Side-chain changes in an antibody Fv against an Abiotrophia acetyltransferase

The starting design is an antibody Fv that sits across helices and strands of a GNAT-family acetyltransferase from Abiotrophia. All structures and binding effects here come from computational prediction, not laboratory measurement.

Target: MPDKQDVEVIIRQAEVGDARAILGMLSQIRQESPYVVLADNADDVEAQVTIIEQYDQHPHALMLVSEVDGQLVGFATVQPQNLPALAHVAEIGVCLIAEYWGYGIGSLLMETMLDFAQEVGLRVLHLEVIADNLPAIGLYKKFDFQERGRLTQRVARGGRYYDTILMEHVLRDADQ

Starting design: VH: EVQLQQSGTVLARPGASVKMSCEASGYISTKYYVHWVKQRPGQGLEWIGAIFKIVGQASYIQKFKGKAKLTAVTSTTSVYMELSSLTNEDSAVYYCTLQLRIGGNGYWGQGTLVTVSA VL: EIVLTQSPVTLSVTPGDSVSLSCRASRDISFFLHWFQQTSHESPRLLIKYASTLVSGIPSRFSGSGSGTDFTLSINSVETEDFGMYFCQQKSGSKQTFGGGTKLEIK

Here is the predicted structure of the unmutated complex.
Amino acid sequence: MPDKQDVEVIIRQAEVGDARAILGMLSQIRQESPYVVLADNADDVEAQVTIIEQYDQHPHALMLVSEVDGQLVGFATVQPQNLPALAHVAEIGVCLIAEYWGYGIGSLLMETMLDFAQEVGLRVLHLEVIADNLPAIGLYKKFDFQERGRLTQRVARGGRYYDTILMEHVLRDADQ
Amino acid sequence: EVQLQQSGTVLARPGASVKMSCEASGYISTKYYVHWVKQRPGQGLEWIGAIFKIVGQASYIQKFKGKAKLTAVTSTTSVYMELSSLTNEDSAVYYCTLQLRIGGNGYWGQGTLVTVSA
Amino acid sequence: EIVLTQSPVTLSVTPGDSVSLSCRASRDISFFLHWFQQTSHESPRLLIKYASTLVSGIPSRFSGSGSGTDFTLSINSVETEDFGMYFCQQKSGSKQTFGGGTKLEIK
Repeated sequence: MPDKQDVEVIIRQAEVGDARAILGMLSQIRQESPYVVLADNADDVEAQVTIIEQYDQHPHALMLVSEVDGQLVGFATVQPQNLPALAHVAEIGVCLIAEYWGYGIGSLLMETMLDFAQEVGLRVLHLEVIADNLPAIGLYKKFDFQERGRLTQRVARGGRYYDTILMEHVLRDADQ
Repeated sequence: EVQLQQSGTVLARPGASVKMSCEASGYISTKYYVHWVKQRPGQGLEWIGAIFKIVGQASYIQKFKGKAKLTAVTSTTSVYMELSSLTNEDSAVYYCTLQLRIGGNGYWGQGTLVTVSA
Repeated sequence: EIVLTQSPVTLSVTPGDSVSLSCRASRDISFFLHWFQQTSHESPRLLIKYASTLVSGIPSRFSGSGSGTDFTLSINSVETEDFGMYFCQQKSGSKQTFGGGTKLEIK
């Protein structure tokens, strides 16, 4: 296990060459936690390539990976809405391999997404998080996301039902 | 149309530092990297590192950690590379290249020649 | 670190000849390999992306093939402006590597 003092963290956009590594990382994250809801397309490298290309093409979308010593350890997305009336809004998501929680990687991913959202003119970011995922909720609250609602038994996994929390952050207008 | 303009030729003494610039003109998106590449005379291309403009932080190949420092100016398209503790091995042409899209985007600056001599 | 080995180092040909340049990766990089041309001491120019996709504006006499570890750049009927250096490149993760280059020169 890498020591906190020896860890070089790189935050960057996903590349199509990352497709297989991303699927492997997400598979590991899904095994580690019941609180992460991921699309079930494990081992479908071609589909993952297409998704990466779609995020690259959209000017308000962003797909980030975090890398430690050549290994992908984290994943974050900014997903805008396609409807013109909602063009100013985006959903975000963040997940990390459990071993790498506590090194500030989640905060770096959040900072990058917020800076991007501000620069491209998004006005509201929102997310949905499983209510029992206290570490993730803590991270979102650190970045001034506020709870706006709770959905009952929103997610089914492993024979259990989980509530989710809806949270949002209103971005500040650039220079007035 | 995107163009990259690099700063001019540098003549330097061993042990000095040099700072060179790369400036993009034309409309570009917010998701871009500026990469730097070294080429010694008669030799191949060496990737030095890149800066992701939104983050403003750089990554480097190990050989160039401590040798090269990449910085960006938040309100402009200007990116800088500083080479420190120059030796004869640093004599080369240094290219900046702009990545606007994944897949090896092809916008390159004209190169900056650095010559280090006693 | 992924090492790209290009061969031959130098290739001497007459205009009109057809040639193939090789790039071998030290491990499987699928199709994520790119080819650059550098002529007349100008900046490198992207010719082929993703092993086989010809970049817009590049003459159709250039083509690329291969996947995994073995890749080829082909020039069908070399023209005088084609003489110069050719480099392969891979972009994997946060770091990139280039091959050592092949010099295409007039016989």

Numbering is sequential along each chain, and residues without a chain label are the target's. Heavy-chain Lys31 hydrogen bonds to the backbone of Tyr55, Asp56, His58 and Ala61, while the third heavy-chain loop meets acidic Glu15, Glu53 and Asp56. Light-chain aromatic rings cover Val16 and Gly17, and light-chain Ser94 reaches Glu67. This design is the first running best.

1. Heavy-chain glycine 103 goes to phenylalanine and light-chain phenylalanine 32 to tyrosine. The glycine grazes Glu15, and the original ring rests on Val16 and Gly17. Predicted binding is greatly reduced, and no reliable pose emerges. A bulky ring replacing glycine may distort the loop, though neither change is tested alone.

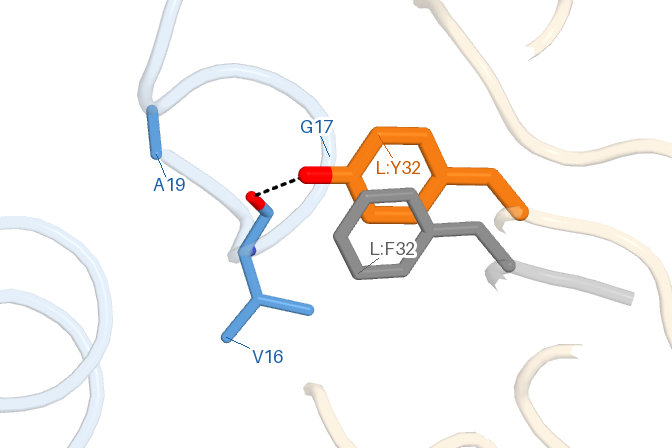
Light-chain phenylalanine 32 (gray) to tyrosine (orange), with target Val16, Gly17 and Ala19 in blue. These views use one predicted model apiece and draw its polar contacts as dashes; some don't hold up in repeat predictions, and the text doesn't count them.

2. This mutant changes heavy-chain lysine 31 to phenylalanine, valine 55 to serine and isoleucine 102 to proline, plus light-chain glycine 93 to tyrosine. The lysine and isoleucine both hydrogen bond to Asp56, the valine touches Thr112, and the glycine skims Asp18. Predicted binding is sharply reduced. The Fv cannot be placed with confidence, plausibly because neither a phenylalanine ring nor a proline backbone can donate a hydrogen bond.

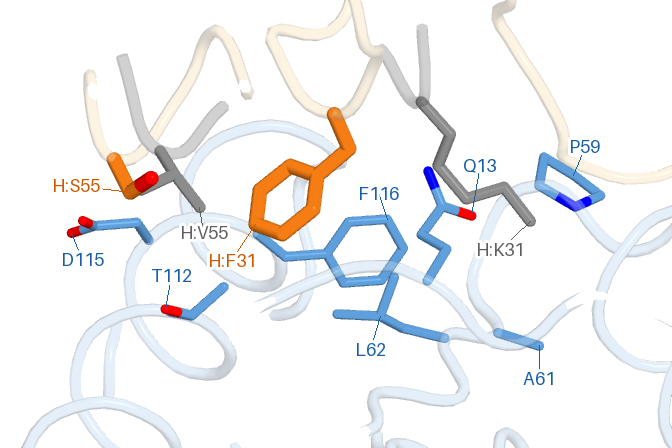
Heavy-chain lysine 31 to phenylalanine and valine 55 to serine, near target Ala61, Thr112 and Phe116.

3. Heavy-chain valine 55, against Thr112, changes to serine, and light-chain lysine 91, just reaching Glu15, to arginine. Predicted binding is improved, and both changes enter the running best. The serine hydrogen bonds to the backbone of Ile11, and heavy-chain Gln57 settles against that residue. The arginine makes only glancing contact, so polar pairing with the target strand seems the likelier cause.

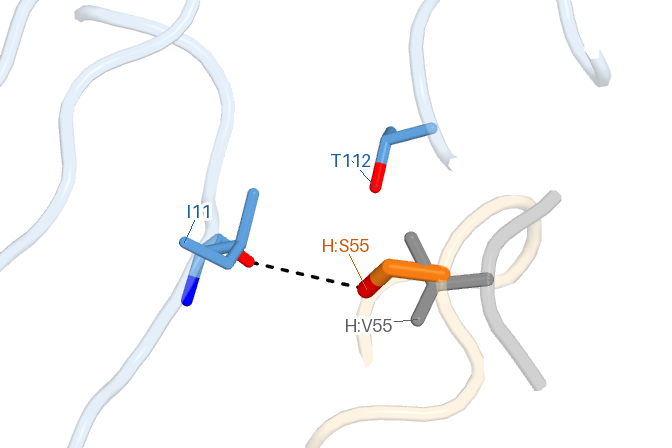
Heavy-chain valine 55 to serine, with target Ile11 and Thr112.

4. Heavy-chain arginine 101 goes to asparagine and light-chain lysine 95 to glutamine. The arginine forms a salt bridge with Asp56 and lies against target Gln57; the lysine brushes Glu8. The pair reduces predicted binding. Asparagine still touches Asp56 but has no charge, and heavy-chain Lys65 loses its salt bridge to Glu8, suggesting that weaker charge pairing is responsible.

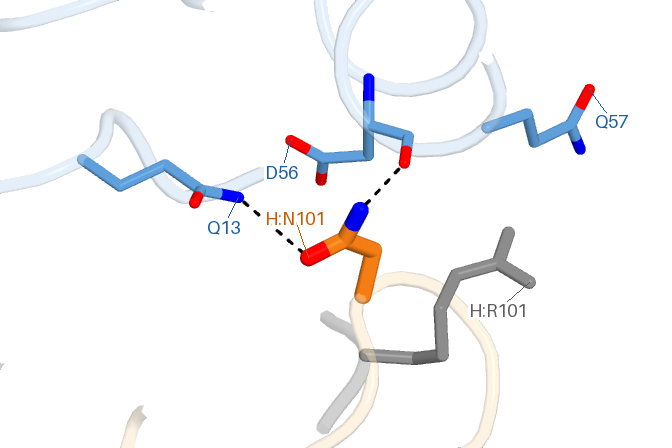
Heavy-chain arginine 101 to asparagine, beside target Gln13, Asp56 and Gln57.

5. Heavy-chain phenylalanine 52 to valine and arginine 101 to asparagine accompany light-chain serine 94 to asparagine. The ring covers Arg12, Gln13 and Leu64, the arginine pairs with Asp56, and the serine hydrogen bonds to Glu67. Predicted binding is greatly reduced, leaving no trustworthy pose. Disturbing packing and polar contacts together may remove too much support.

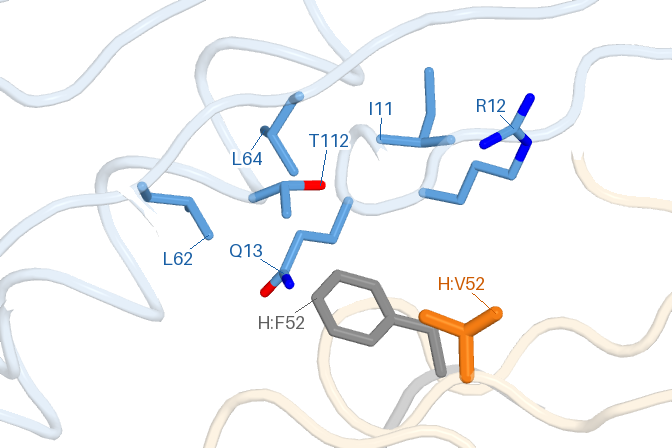
Heavy-chain phenylalanine 52 to valine, with target Arg12, Gln13 and Leu64.

6. Heavy-chain serine 59, resting on Ile10, changes to proline, and heavy-chain isoleucine 102, nestled among Glu15, Val16 and Asp56, to lysine. A large reduction in predicted binding follows. Proline keeps the Ile10 contact, but lysine finds no lasting partner despite the nearby acids. This niche probably suits a compact side chain better than a long, charged one.

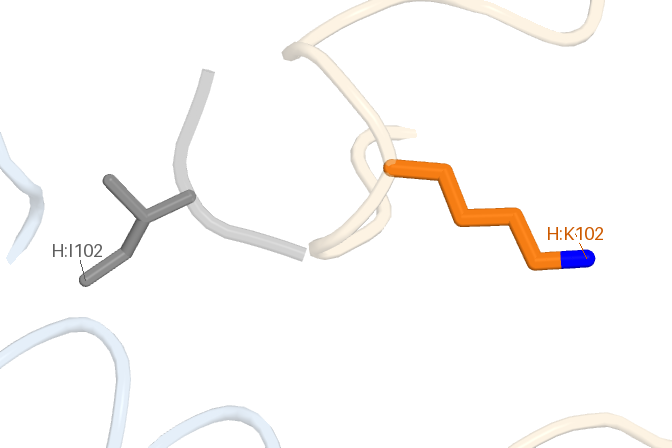
Heavy-chain isoleucine 102 to lysine, with the old binder laid onto the new pose and no target residue near enough to draw.

7. Heavy-chain isoleucine 102 goes to valine, alongside light-chain phenylalanine 31 to leucine, phenylalanine 32 to tyrosine and tyrosine 50 to arginine. Light-chain Phe31 grazes Val49, and the others all touch Val16. Predicted binding is strongly reduced. The new valine and tyrosine preserve their contacts, and the tyrosine adds a hydrogen bond to the Val16 backbone. Leucine disengages and arginine only skims Val16 and Glu53, so lost aromatic packing is a reasonable suspect.

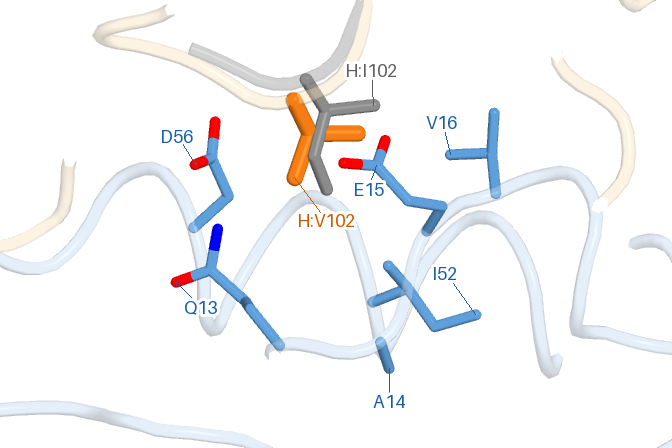
Heavy-chain isoleucine 102 to valine, among target Glu15, Val16 and Asp56.

8. The changes are heavy-chain lysine 31 to glycine and isoleucine 54 to threonine, both on Phe116, and light-chain phenylalanine 32 to tyrosine and tyrosine 50 to phenylalanine, both on Val16. Predicted binding is greatly reduced, with no dependable placement of the Fv. Glycine cannot replace the lysine's hydrogen bonds to the target backbone, which may be the main cost.

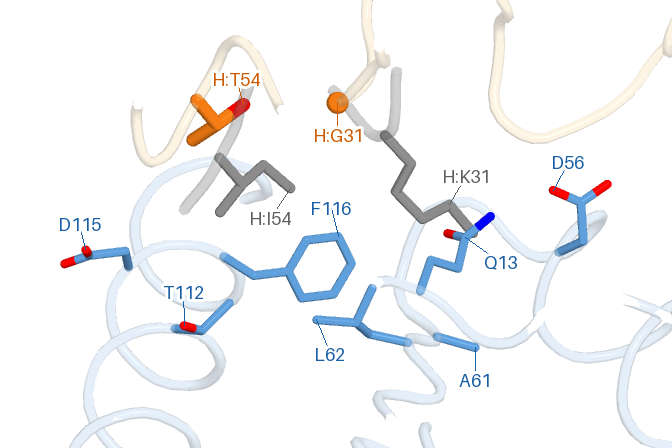
Heavy-chain lysine 31 to glycine and isoleucine 54 to threonine, laid onto the earlier design's pose near target Asp56, Leu62 and Phe116.

9. Heavy-chain glutamine 99 changes to histidine and light-chain serine 94 to tyrosine. The original residues hydrogen bond to Glu15 and Glu67, respectively. This mutant's predicted binding is much reduced. Both bonds disappear, although the tyrosine still lies against Arg12. The rings probably cannot position their donor groups where these carboxylates need them.

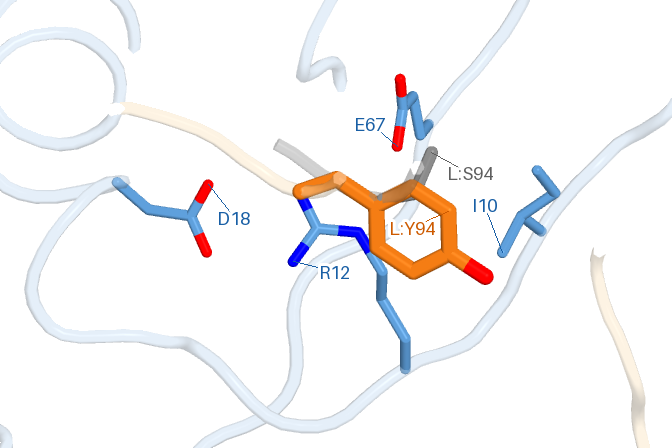
Light-chain serine 94 to tyrosine, with target Ile10, Arg12 and Glu67.

10. Heavy-chain threonine 30 goes to serine, with light-chain arginine 91 to tryptophan and serine 94 to threonine. The first lies on Glu119 and Val120, the second brushes Glu15 and Gly17, and the third bonds to Glu67. Predicted binding is reduced. The new serine misses Val120, the tryptophan hardly engages, and the threonine loses the Glu67 bond. Small losses of fit seem to add up.

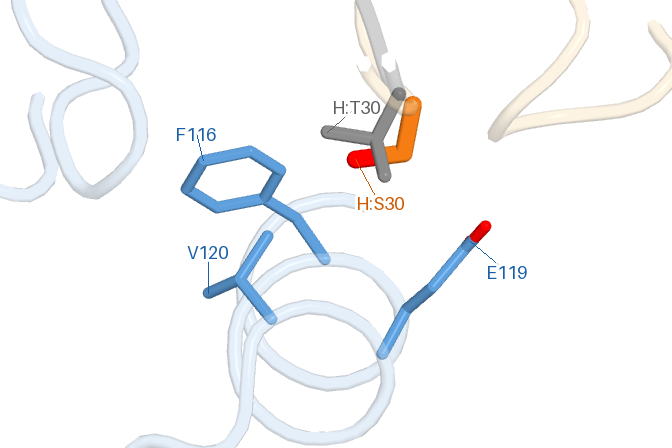
Heavy-chain threonine 30 to serine, beside target Phe116, Glu119 and Val120.

11. Heavy-chain serine 59, on Ile10, changes to leucine, and light-chain serine 94, the partner of Glu67, to tyrosine. Predicted binding is sharply reduced. Leucine adds contact with Arg12 and light-chain Arg91 pairs with Glu15, but the hydrogen bonds to Glu67 and Ile11 and the salt bridge to Asp56 go. Both mutants with this tyrosine lose the Glu67 bond, pointing to a shared cause.

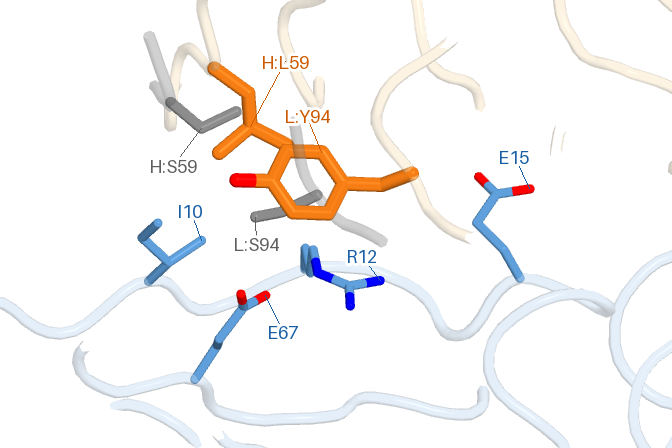
Light-chain serine 94 to tyrosine and heavy-chain serine 59 to leucine, near target Ile10, Arg12 and Glu67.

12. This mutant takes heavy-chain lysine 31 to glutamine and glutamine 57 to isoleucine, and light-chain serine 92 to aspartate. The lysine holds the backbone around His58, the glutamine touches Ile11, and the serine skirts Gly17 and Asp18. Predicted binding is greatly reduced, and the pose is uncertain. Glutamine may lack the reach and charge needed in place of lysine, and aspartate could repel Asp18.

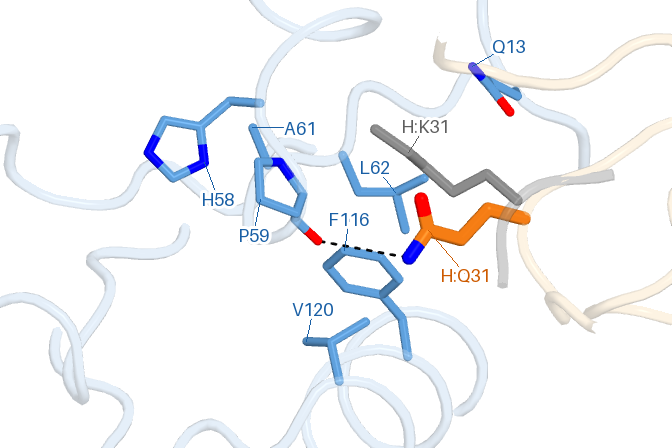
Heavy-chain lysine 31 to glutamine, with target His58, Ala61 and Phe116.

13. Light-chain serine 30 goes to aspartate, phenylalanine 32 to valine and glutamine 96 to histidine. Only the phenylalanine makes steady contact, with Val16 and Gly17. Predicted binding is improved, making this the running best. Valine retains Gly17, while the other two remain unengaged. Heavy-chain Gln57 gains a hydrogen bond to the Val9 backbone as heavy-chain Ser55 loses its bond to Ile11. The Fv seems to resettle, but the contacts do not clearly explain the gain.

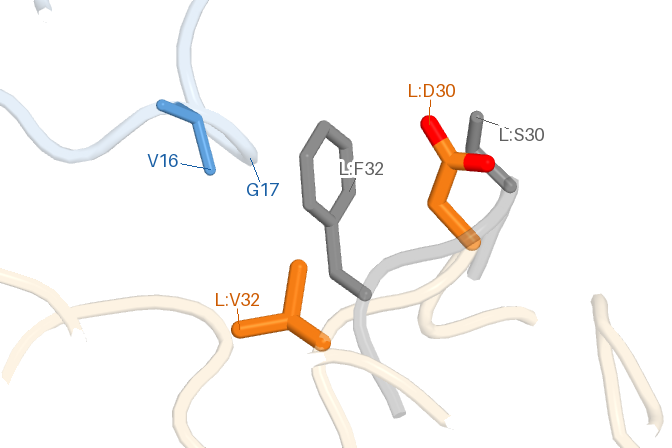
Light-chain phenylalanine 32 to valine and serine 30 to aspartate, with target Val16 and Gly17.

14. Heavy-chain tyrosine 33 changes to serine, phenylalanine 52 to threonine and glutamine 99 to lysine. Both rings rest on Gln13, and the glutamine bonds to Glu15. Here predicted binding is reduced. Lysine forms a salt bridge with Glu15, but both small residues lose touch and heavy-chain Arg101 releases Asp56. The new charge pair apparently cannot repay those losses.

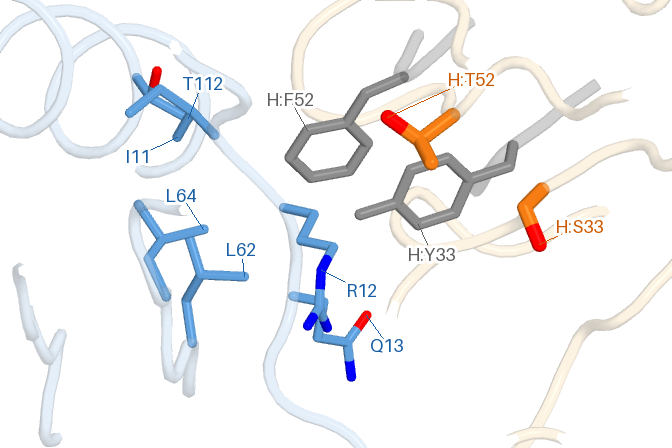
Heavy-chain phenylalanine 52 to threonine and tyrosine 33 to serine, near target Arg12, Gln13 and Leu64.

15. Heavy-chain lysine 31 to alanine and arginine 101 to lysine join light-chain valine 32 to leucine and serine 94 to asparagine. The old residues meet the backbone around His58, then Asp56, Gly17 and Glu67, respectively. Predicted binding is severely reduced, and no convincing complex forms. Every mutant lacking heavy-chain Lys31 behaves this way, which implicates it, although each carries other changes.

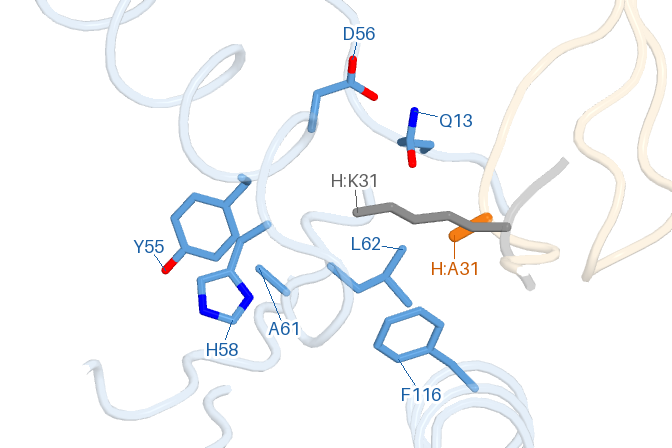
Heavy-chain lysine 31 to alanine, with target Tyr55, Asp56, His58 and Ala61.

16. Heavy-chain tyrosine 33 goes to threonine, phenylalanine 52 to tyrosine and isoleucine 102 to threonine, with light-chain threonine 53 to lysine. The rings contact Gln13, the isoleucine meets Glu15 and Asp56, and the light-chain threonine has no steady partner. The combination improves predicted binding and becomes the running best. Heavy-chain Thr102 keeps its backbone bond to Asp56 and adds a hydrogen bond to the Val16 backbone. Heavy-chain Tyr52 covers Ile10 and Arg12, heavy-chain Ile54 gains Gln13, Leu62 and Leu64, and the lysine grazes Glu53. Together these probably outweigh the lost contacts at heavy-chain position 33 and the broken Asp56 salt bridge.

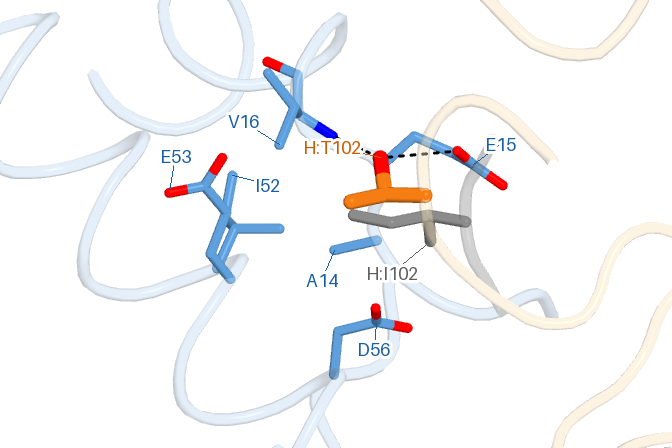
Heavy-chain isoleucine 102 to threonine, among target Glu15, Val16 and Asp56.

17. Heavy-chain arginine 101, now only brushing target Asp56 and Gln57, changes to glycine, and heavy-chain glycine 103, just touching Glu15, to threonine. Predicted binding is essentially unchanged, so the running best stays. Both new residues make marginal contact, and heavy-chain Thr102 loses its bond to Val16. With its salt bridge already gone, the arginine appears dispensable.

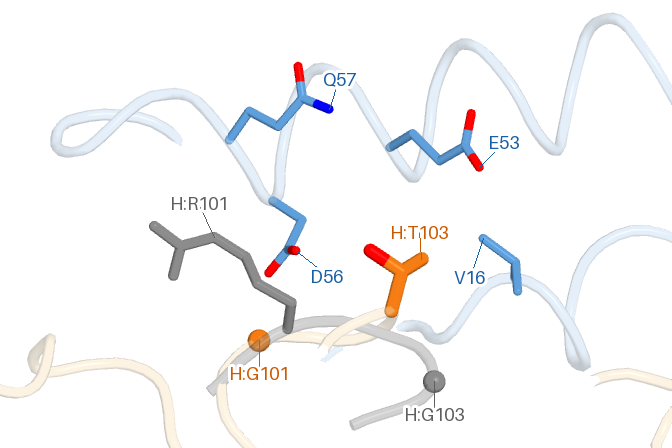
Heavy-chain arginine 101 to glycine and glycine 103 to threonine, near target Glu53, Asp56 and Gln57.

The overall best is mutant 16, with a confidently modelled interface and predicted binding greatly improved over the start. It carries heavy-chain Thr33, Tyr52, Ser55 and Thr102, and light-chain Asp30, Val32, Lys53, Arg91 and His96.

Final design: VH: EVQLQQSGTVLARPGASVKMSCEASGYISTKYTVHWVKQRPGQGLEWIGAIYKISGQASYIQKFKGKAKLTAVTSTTSVYMELSSLTNEDSAVYYCTLQLRTGGNGYWGQGTLVTVSA VL: EIVLTQSPVTLSVTPGDSVSLSCRASRDIDFVLHWFQQTSHESPRLLIKYASKLVSGIPSRFSGSGSGTDFTLSINSVETEDFGMYFCQQRSGSKHTFGGGTKLEIK

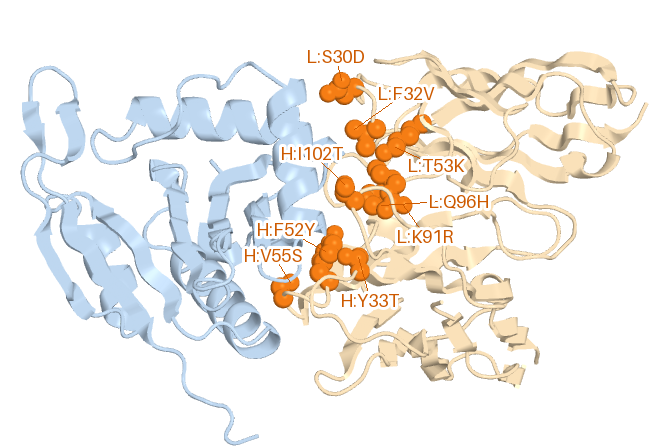
The final complex, with the target pale blue, the binder pale orange and side chains that differ from the start as orange spheres.

Against this target, the predictions favor well-placed hydrogen-bond donors surrounded by close packing. Heavy-chain position 31 suits lysine, which reaches the backbone of Tyr55, Asp56, His58 and Ala61. Heavy-chain Ser55 and Gln57 bond to the Ile11 backbone, heavy-chain Gln99 to Glu15, and light-chain Ser94 to Glu67. Heavy-chain position 102 suits a compact, branched residue, with threonine offering both packing and a hydroxyl.

For packing, the favored designs keep an aromatic ring at heavy-chain position 52, heavy-chain Ile54 against Phe116, and light-chain Phe31 and Tyr50, which finish on Val16. In the final model, light-chain Asp30 also pairs with Arg20, and heavy-chain Lys65 and light-chain Lys95 with Glu8.

The predictions argue against replacing heavy-chain Lys31, enlarging light-chain Ser94, shrinking the ring at heavy-chain position 52, or putting lysine or proline at heavy-chain position 102. Because every mutant combines changes, these preferences for individual positions remain inferences.